A binder for this site has to match a chemically mixed surface, where greasy side chains lie among lysines, arginines and polar groups, with helix, strand and loop all on offer. Covering the nonpolar parts is favorable, but stripping water from a polar group is costly unless it finds a new partner. The target is a type II bacterial toxin-antitoxin system ParE-like toxin domain-containing protein from Candidatus Gottesmanbacteria, and the binder is a 90-residue minibinder. All the structures and binding effects described here are computed predictions, and none is measured.

Target sequence: MYSIQFTNASLRIFKKLPKDVQDQIKKRVVILKDNPLSGEQLKGVFHKFRSLHLSLNGVSYRVIYQVLPKVNTVIIFLADKRENIYKRLETQIS

Starting binder sequence: SAKDFAAYGVSLEELLANPNAEAKPSEDPALVKEAFLEPLKLLLSMRKAGRISSKRMRDRIREMIEAAPGLTPKEIAELAEQAKADVAAQ

Predicted complex (target, then binder):
């Protein structure tokens, strides 16, 4: 089973989400402990990242993460509304 | 801040037990190294693709180094060489 870690930057944004969304994201990322490759692989320079997709109350969310097999760890870099992902991915990671 | 970019982490278990848990340095030296290496490879890949300026890349790397818990200058230099080699092989 993989360990799951949130970065400080991802945690700060995550905590601003509605509580019911936070709860659903925590449940969804548990899946990554046994199925770390289940998310959709990103393209281009971000090809080392994967995205989990979920919807709640008509709003689409994304969890951007990277699998680090050498240390048996999944790192959550961003969890936010779909519409914020590309802007934040550009500014937070780069 | 540079602290927020670094590979500090809160485990899912810690977050479930305490919603106010804050990120802390990893106790696993190998994780610290890998968590530094992968963002560095991303920055180099973005620079190679022309998606980030040389100045912005240097500024981000400086921030990562300042926030790197327990990495020596020698270890950082080794990780930088590894990142360059890995990106060149892509």
């Amino acid at each position: 089973m993989y360990s799951i870690q949130f970065t400080n930057a991802s945690l700060r944004i995550f905590k601003k989400l509605p509580k019911d969304v936070q709860d659903q994201i925590k449940k969804r990322v548990v899946i990554l402990k046994d199925n770390p490759l289940s998310g959709e692989q990103l393209k281009g320079v971000f090809h080392k990242f994967r995205s989990l997709h979920l919807s709640l109350n008509g709003v689409s969310y994304r969890v951007i993460y990277q699998v680090l097999p050498k240390v048996n760890t999944v790192i959550i870099f961003l969890a936010d509304k779909r519409e914020n992902i590309y802007k934040r991915l550009e500014t937070q990671i780069s | 801040s540079a602290k927020d970019f670094a590979a500090y982490g809160v485990s899912l278990e810690e977050l479930l037990a305490n919603p106010n848990a804050e990120a802390k340095p990893s106790e696993d030296p190998a994780l610290v190294k890998e968590a530094f290496l992968e963002p560095l490879k991303l920055l180099l890949s973005m620079r190679k693709a022309g998606r980030i300026s040389s100045k912005r890349m240097r500024d981000r790397i400086r921030e990562m180094i300042e926030a790197a818990p327990g990495l020596t200058p020698k270890e950082i230099a080794e990780l930088a060489e590894q990142a360059k080699a890995d990106v060149a092989a892509q």

Each variant changes one binder residue in the best design so far and is compared with that design.

What does F5->T do in the loop near the binder's N-terminus?

Result: The change is expected to help, and this variant becomes the best design so far. F5 lies against target I93, whereas the smaller, polar threonine only grazes target T7. Binder E38 also loses touch with target L68. These contacts do not explain the gain.

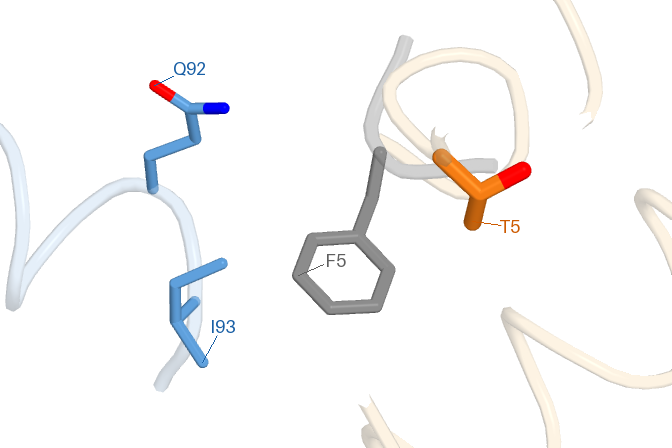
F5->T near target Q92 and I93, with the old side chain gray, the new one orange and target residues blue. The close-ups each come from a single predicted structure, whose polar contacts are dashed; the discussion ignores those that don't recur across predictions.

How does Y8->N fare in the same loop?

Result: Predicted binding stays about the same, so Y8 remains. Tyrosine brushes target F6, T7 and N8, while the new asparagine makes a backbone-to-backbone hydrogen bond with target N8. Binder E38 regains target L68 and binder L43 reaches target S94, but binder D4 loses target A9. The aromatic ring appears dispensable.

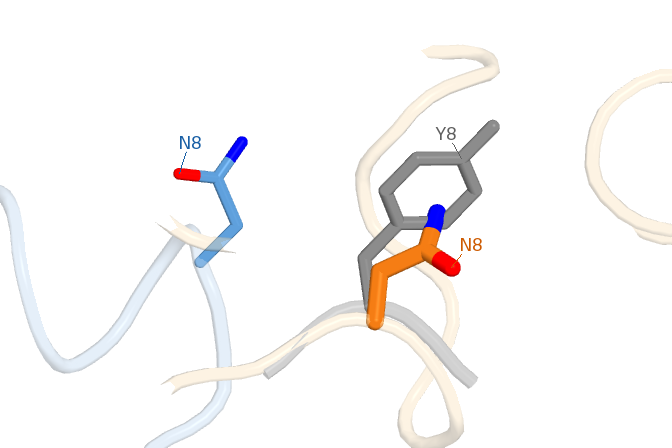
Y8->N beside target N8.

What follows from L12->A in the binder's first helix?

Result: By the model, this variant is less likely to bind, and it is dropped. Leucine nestles among target I4, K26, V29 and V30. Alanine keeps the backbone hydrogen bond and side-chain contact with I4 but cannot reach the rest, and binder L15 loses target K26. Leaving this largely nonpolar patch uncovered probably accounts for the cost.

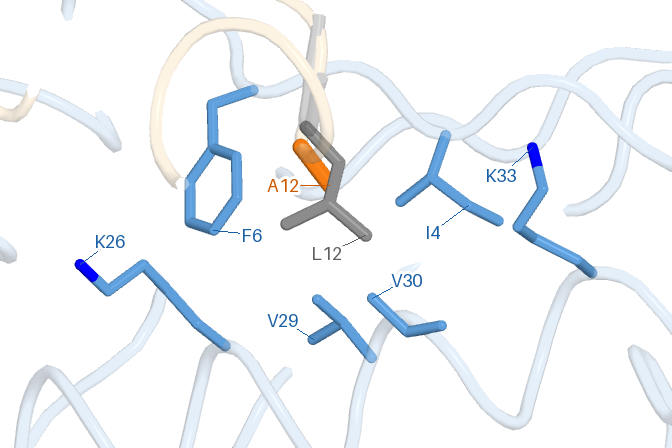
L12->A with target I4, F6, K26, V29, V30 and K33.

What about A35->M in the second helix?

Result: Methionine is expected to help, making this the best design so far. Alanine has no consistent contact with the target, while the long, flexible methionine reaches I75 on a target strand. It likely buries hydrophobic surface that alanine is too short to cover.

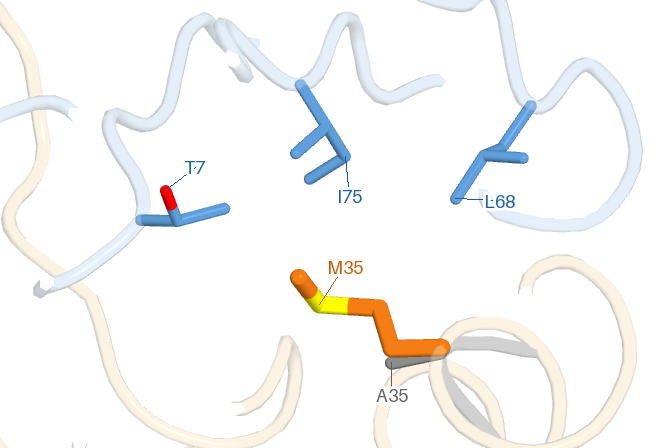
A35->M near target T7, L68 and I75.

How does the first helix respond to L15->A?

Result: This variant is far less likely to bind, by the model, so L15 stays. Leucine touches target F6, L11, F14 and K26, and alanine retains only F6. Binder L12 gains target F6 but loses K26, and binder Y8 loses a backbone hydrogen bond that it now makes with target N8. L15 seems both to fill a hydrophobic hollow and to steady its neighbors.

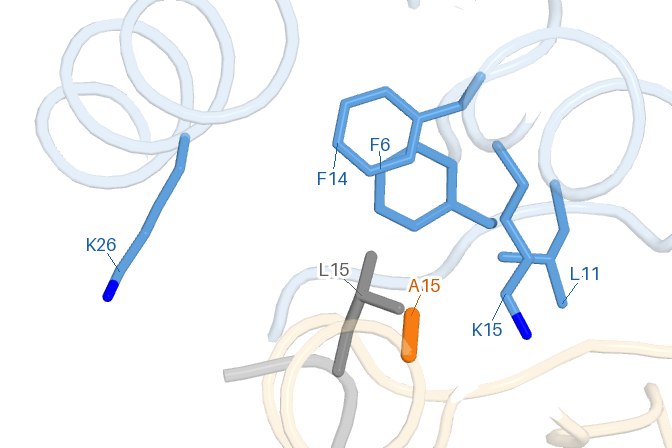
L15->A with target F6, L11, F14, K15 and K26.

What is the effect of L31->D in the second helix?

Result: It is expected to hurt badly and is discarded. Leucine rests against target T73. With aspartate, the model cannot place the binder reliably, so the new contacts are unknown. A plausible cause is the cost of putting a charge near target L68, V71 and I75, though aspartate also suits a helix less well than leucine.

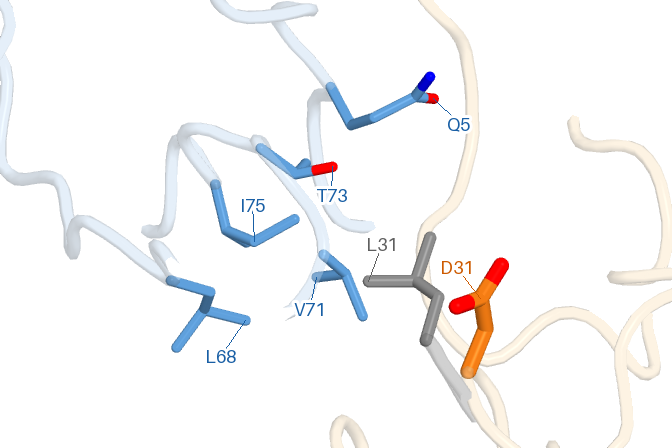
L31->D with target Q5, L68, V71, T73 and I75.

What comes of I52->V, in the loop after the second helix?

Result: The model finds binding about as likely as before, and I52 is retained. Isoleucine leans on S94, the target's last residue, while valine, one carbon smaller, only skims it. Close packing here seems to add little.

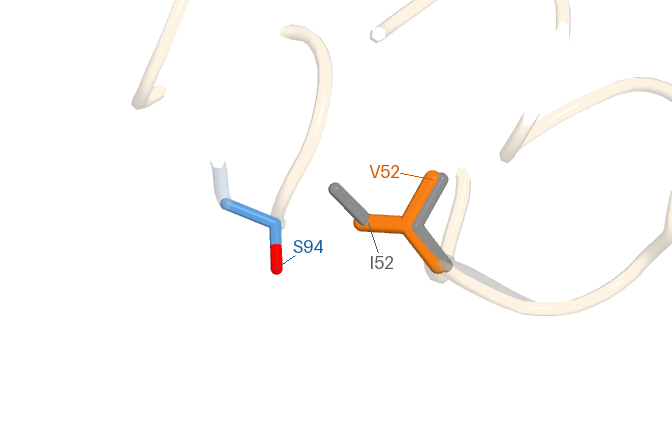
I52->V beside target S94.

How does D4->W play out in the N-terminal loop?

Result: Tryptophan is expected to hurt and is not kept. Aspartate hydrogen-bonds to target N8, touches A9 and forms a salt bridge with R12. Tryptophan instead lies against target Q92 and I93, with a hydrogen bond to the Q92 backbone. The new contacts apparently fail to repay the loss of a well-matched polar network.

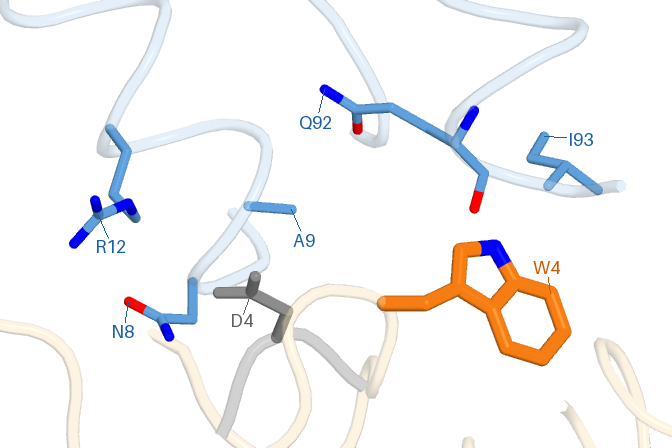
D4->W with target N8, A9, R12, Q92 and I93.

What does A23->V do in the loop between the first two helices?

Result: Binding becomes less likely, by the model, and A23 stays. Both side chains touch target N8, so the contacts offer no explanation. Valine's branched shape may crowd the spot or strain the loop.

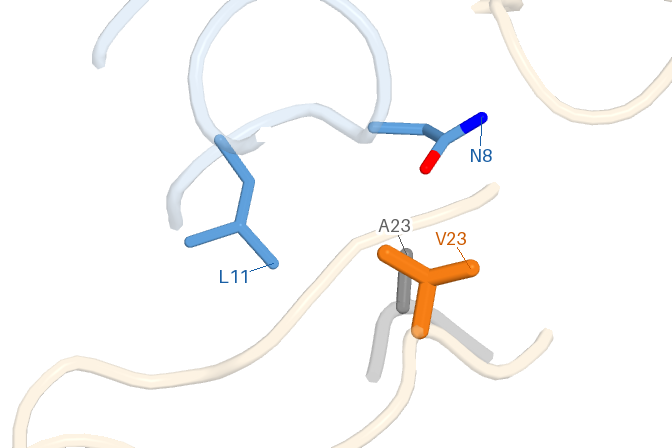
A23->V near target N8 and L11.

And what happens with D4->Y in the N-terminal loop?

Result: The change is expected to hurt, so aspartate remains. Tyrosine touches target Q92 and gives up the links to N8, A9 and R12. Both aromatic replacements abandon the same partners, suggesting that a small acidic side chain fits this polar, positively charged spot better than a ring.

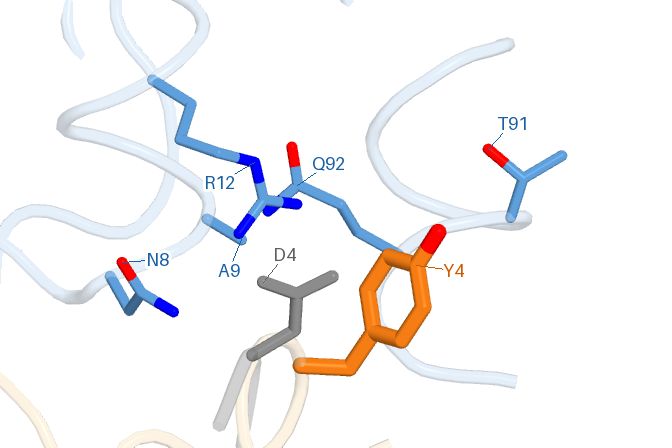
D4->Y with target N8, A9, R12, T91 and Q92.

What does L12->P mean for the start of the first helix?

Result: The model makes this variant much less likely to bind, and it is set aside. Proline keeps contact with target I4, V29 and V30 and trades K26 for F6. However, it has no backbone NH to donate, and the backbone hydrogen bond to target I4 disappears, as does the one between binder Y8 and target N8. Alanine preserves the I4 bond and costs less, which suggests that the backbone matters here as well as the side chain.

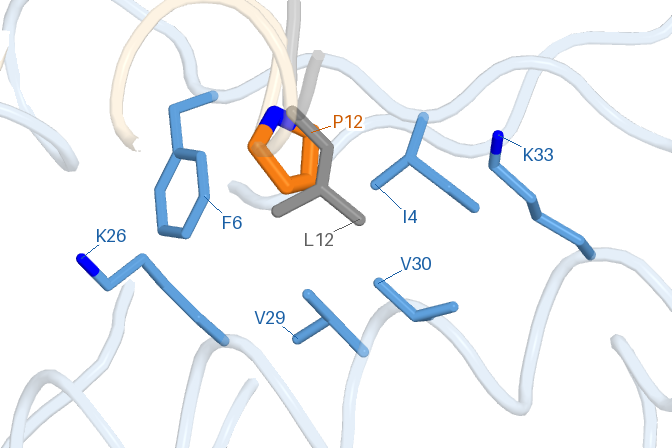
L12->P with target I4, F6, K26, V29, V30 and K33.

How does the N-terminal loop take A6->G?

Result: No real difference in binding is expected, and A6 is kept. Neither residue stays in contact with the target, so removing the methyl group takes nothing obvious from the interface.

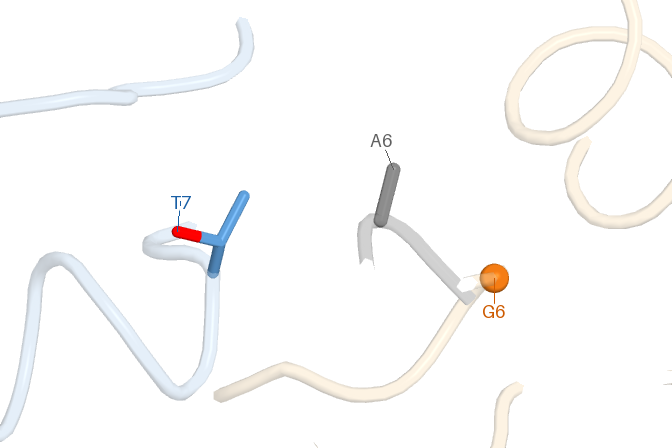
A6->G near target T7.

What about G9->V in the binder's short strand?

Result: This variant is more likely to bind, by the model, and takes over as the best design so far. Glycine makes only glancing contact with target Q5 through N8, while valine settles against Q5 and F6. Binder K3 also gains target N8, and binder S11 gains a backbone hydrogen bond to target Q5. Valine favors an extended backbone, so it may firm up the pairing between the two proteins' strands while adding surface.

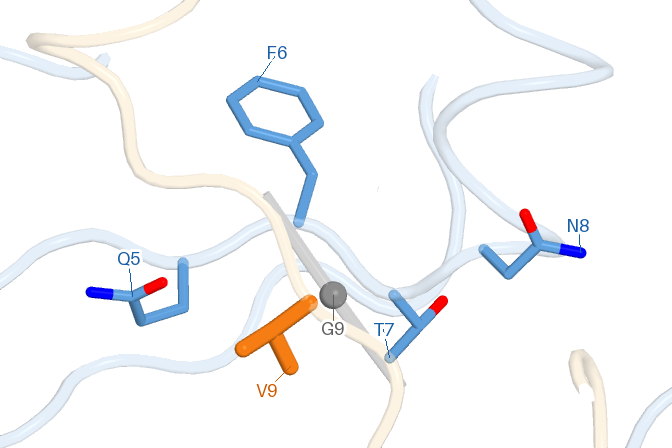
G9->V with target Q5, F6, T7 and N8.

What does S1->N do at the binder's N-terminus?

Result: It is expected neither to help nor to hurt, so S1 stays. Serine grazes target N8, and asparagine grazes target R12. Exchanging faint contacts at a chain end probably matters little.

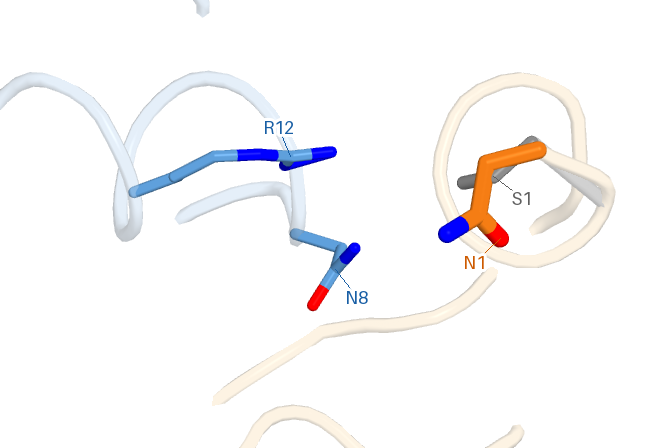
S1->N near target N8 and R12.

How does L42->V fare in the second helix?

Result: Predicted binding is essentially unchanged, and leucine is retained. L42 sits among target V45, F46, F49 and I93. The shorter valine keeps all but V45, which binder S45 now touches, perhaps making up the difference.

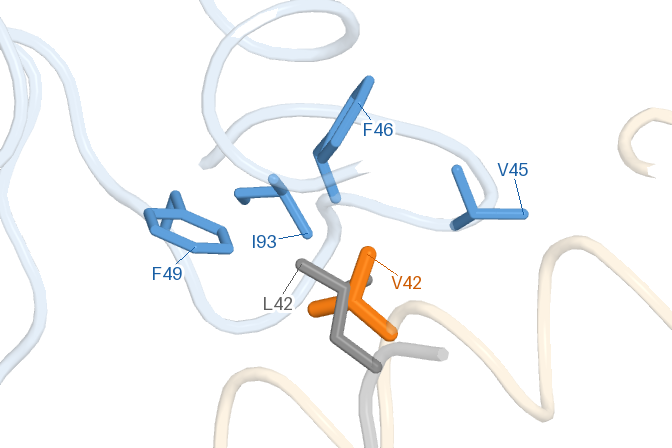
L42->V with target V45, F46, F49 and I93.

And L42->T at the same position?

Result: By the model, binding is about as likely as with leucine, which stays. Threonine keeps target F46 and I93 but loses V45 and F49, and binder S45 again picks up target V45. Although the surroundings are hydrophobic, this position appears to tolerate a smaller and even somewhat polar side chain.

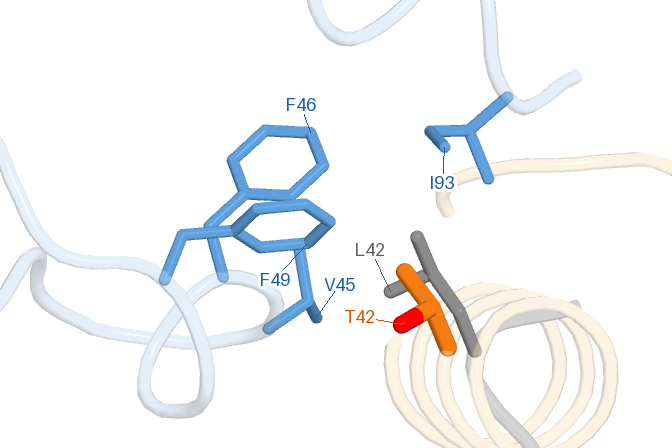
L42->T with target V45, F46, F49 and I93.

What comes of A30->V in the second helix?

Result: The expected effect is negligible, and the change is not adopted. Valine turns alanine's light touch on target V71 into firmer contact. Meanwhile binder L31 shifts from target T73 to V71, and binder E34 loses V71. Contact seems to be redistributed with no net gain.

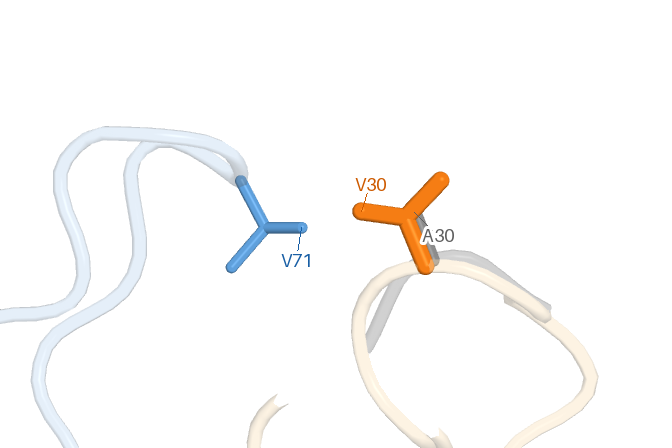
A30->V beside target V71.

What does P19->W do in the loop after the first helix?

Result: It is expected to hurt severely, so P19 stays. Proline only brushes target K15, and the tryptophan variant yields no trustworthy arrangement of the complex. The contacts cannot explain this. Proline may hold the loop in shape, or tryptophan may be too bulky.

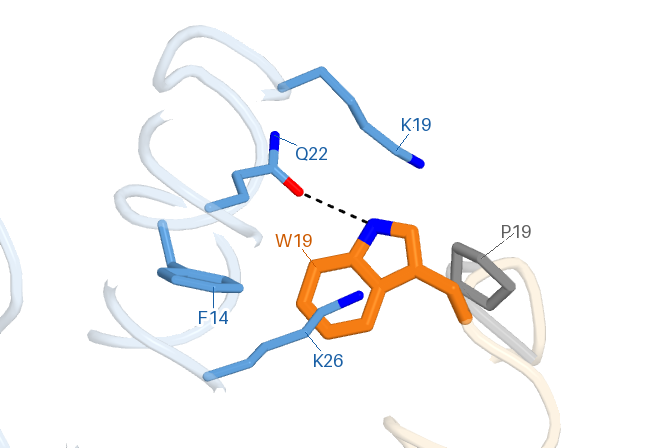
P19->W near target F14, K19, Q22 and K26.

The best design overall carries F5->T + A35->M + G9->V. By the model, it is far more likely to bind than the starting design, and its interface is predicted with confidence.

Final binder sequence: SAKDTAAYVVSLEELLANPNAEAKPSEDPALVKEMFLEPLKLLLSMRKAGRISSKRMRDRIREMIEAAPGLTPKEIAELAEQAKADVAAQ

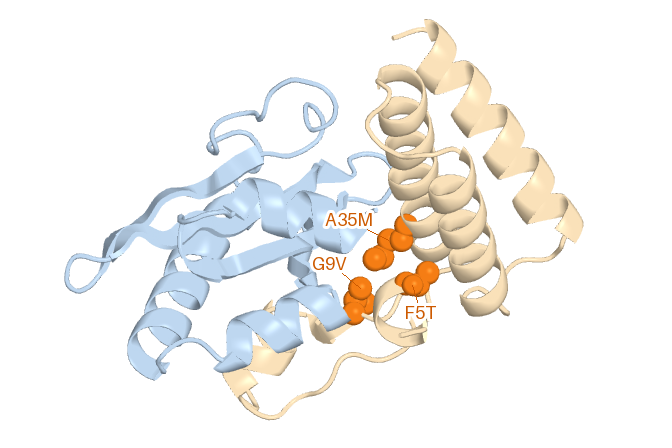
The final complex, with the target pale blue, the binder pale orange and side chains that differ from the start as orange spheres.

What does this target want from a binder?

The predictions favor a short strand paired with the target's own, with backbone hydrogen bonds from binder Y8, V10 and L12 to target N8, F6 and I4, and valine over glycine at binder position 9. Beside it, they favor leucine-sized hydrophobic side chains at binder positions 12 and 15, covering target I4, V29, V30, F6 and L11. In the second helix, they favor leucine at 31 against target T73 and a long nonpolar side chain at 35 to reach target I75.

The modelled preference at binder position 4 is a small acid that pairs with target R12 and N8. Threonine is favored over phenylalanine at 5, for unclear reasons. Binder positions 1, 6, 8, 30, 42 and 52 tolerate the changes tried. The modelled salt bridges from binder E13 and R51 to target K33 and E90 remain untested.

The predictions argue against shrinking binder L12 or L15, and against proline at 12, a negative charge at 31, aromatic rings at 4, valine at 23 and tryptophan at 19.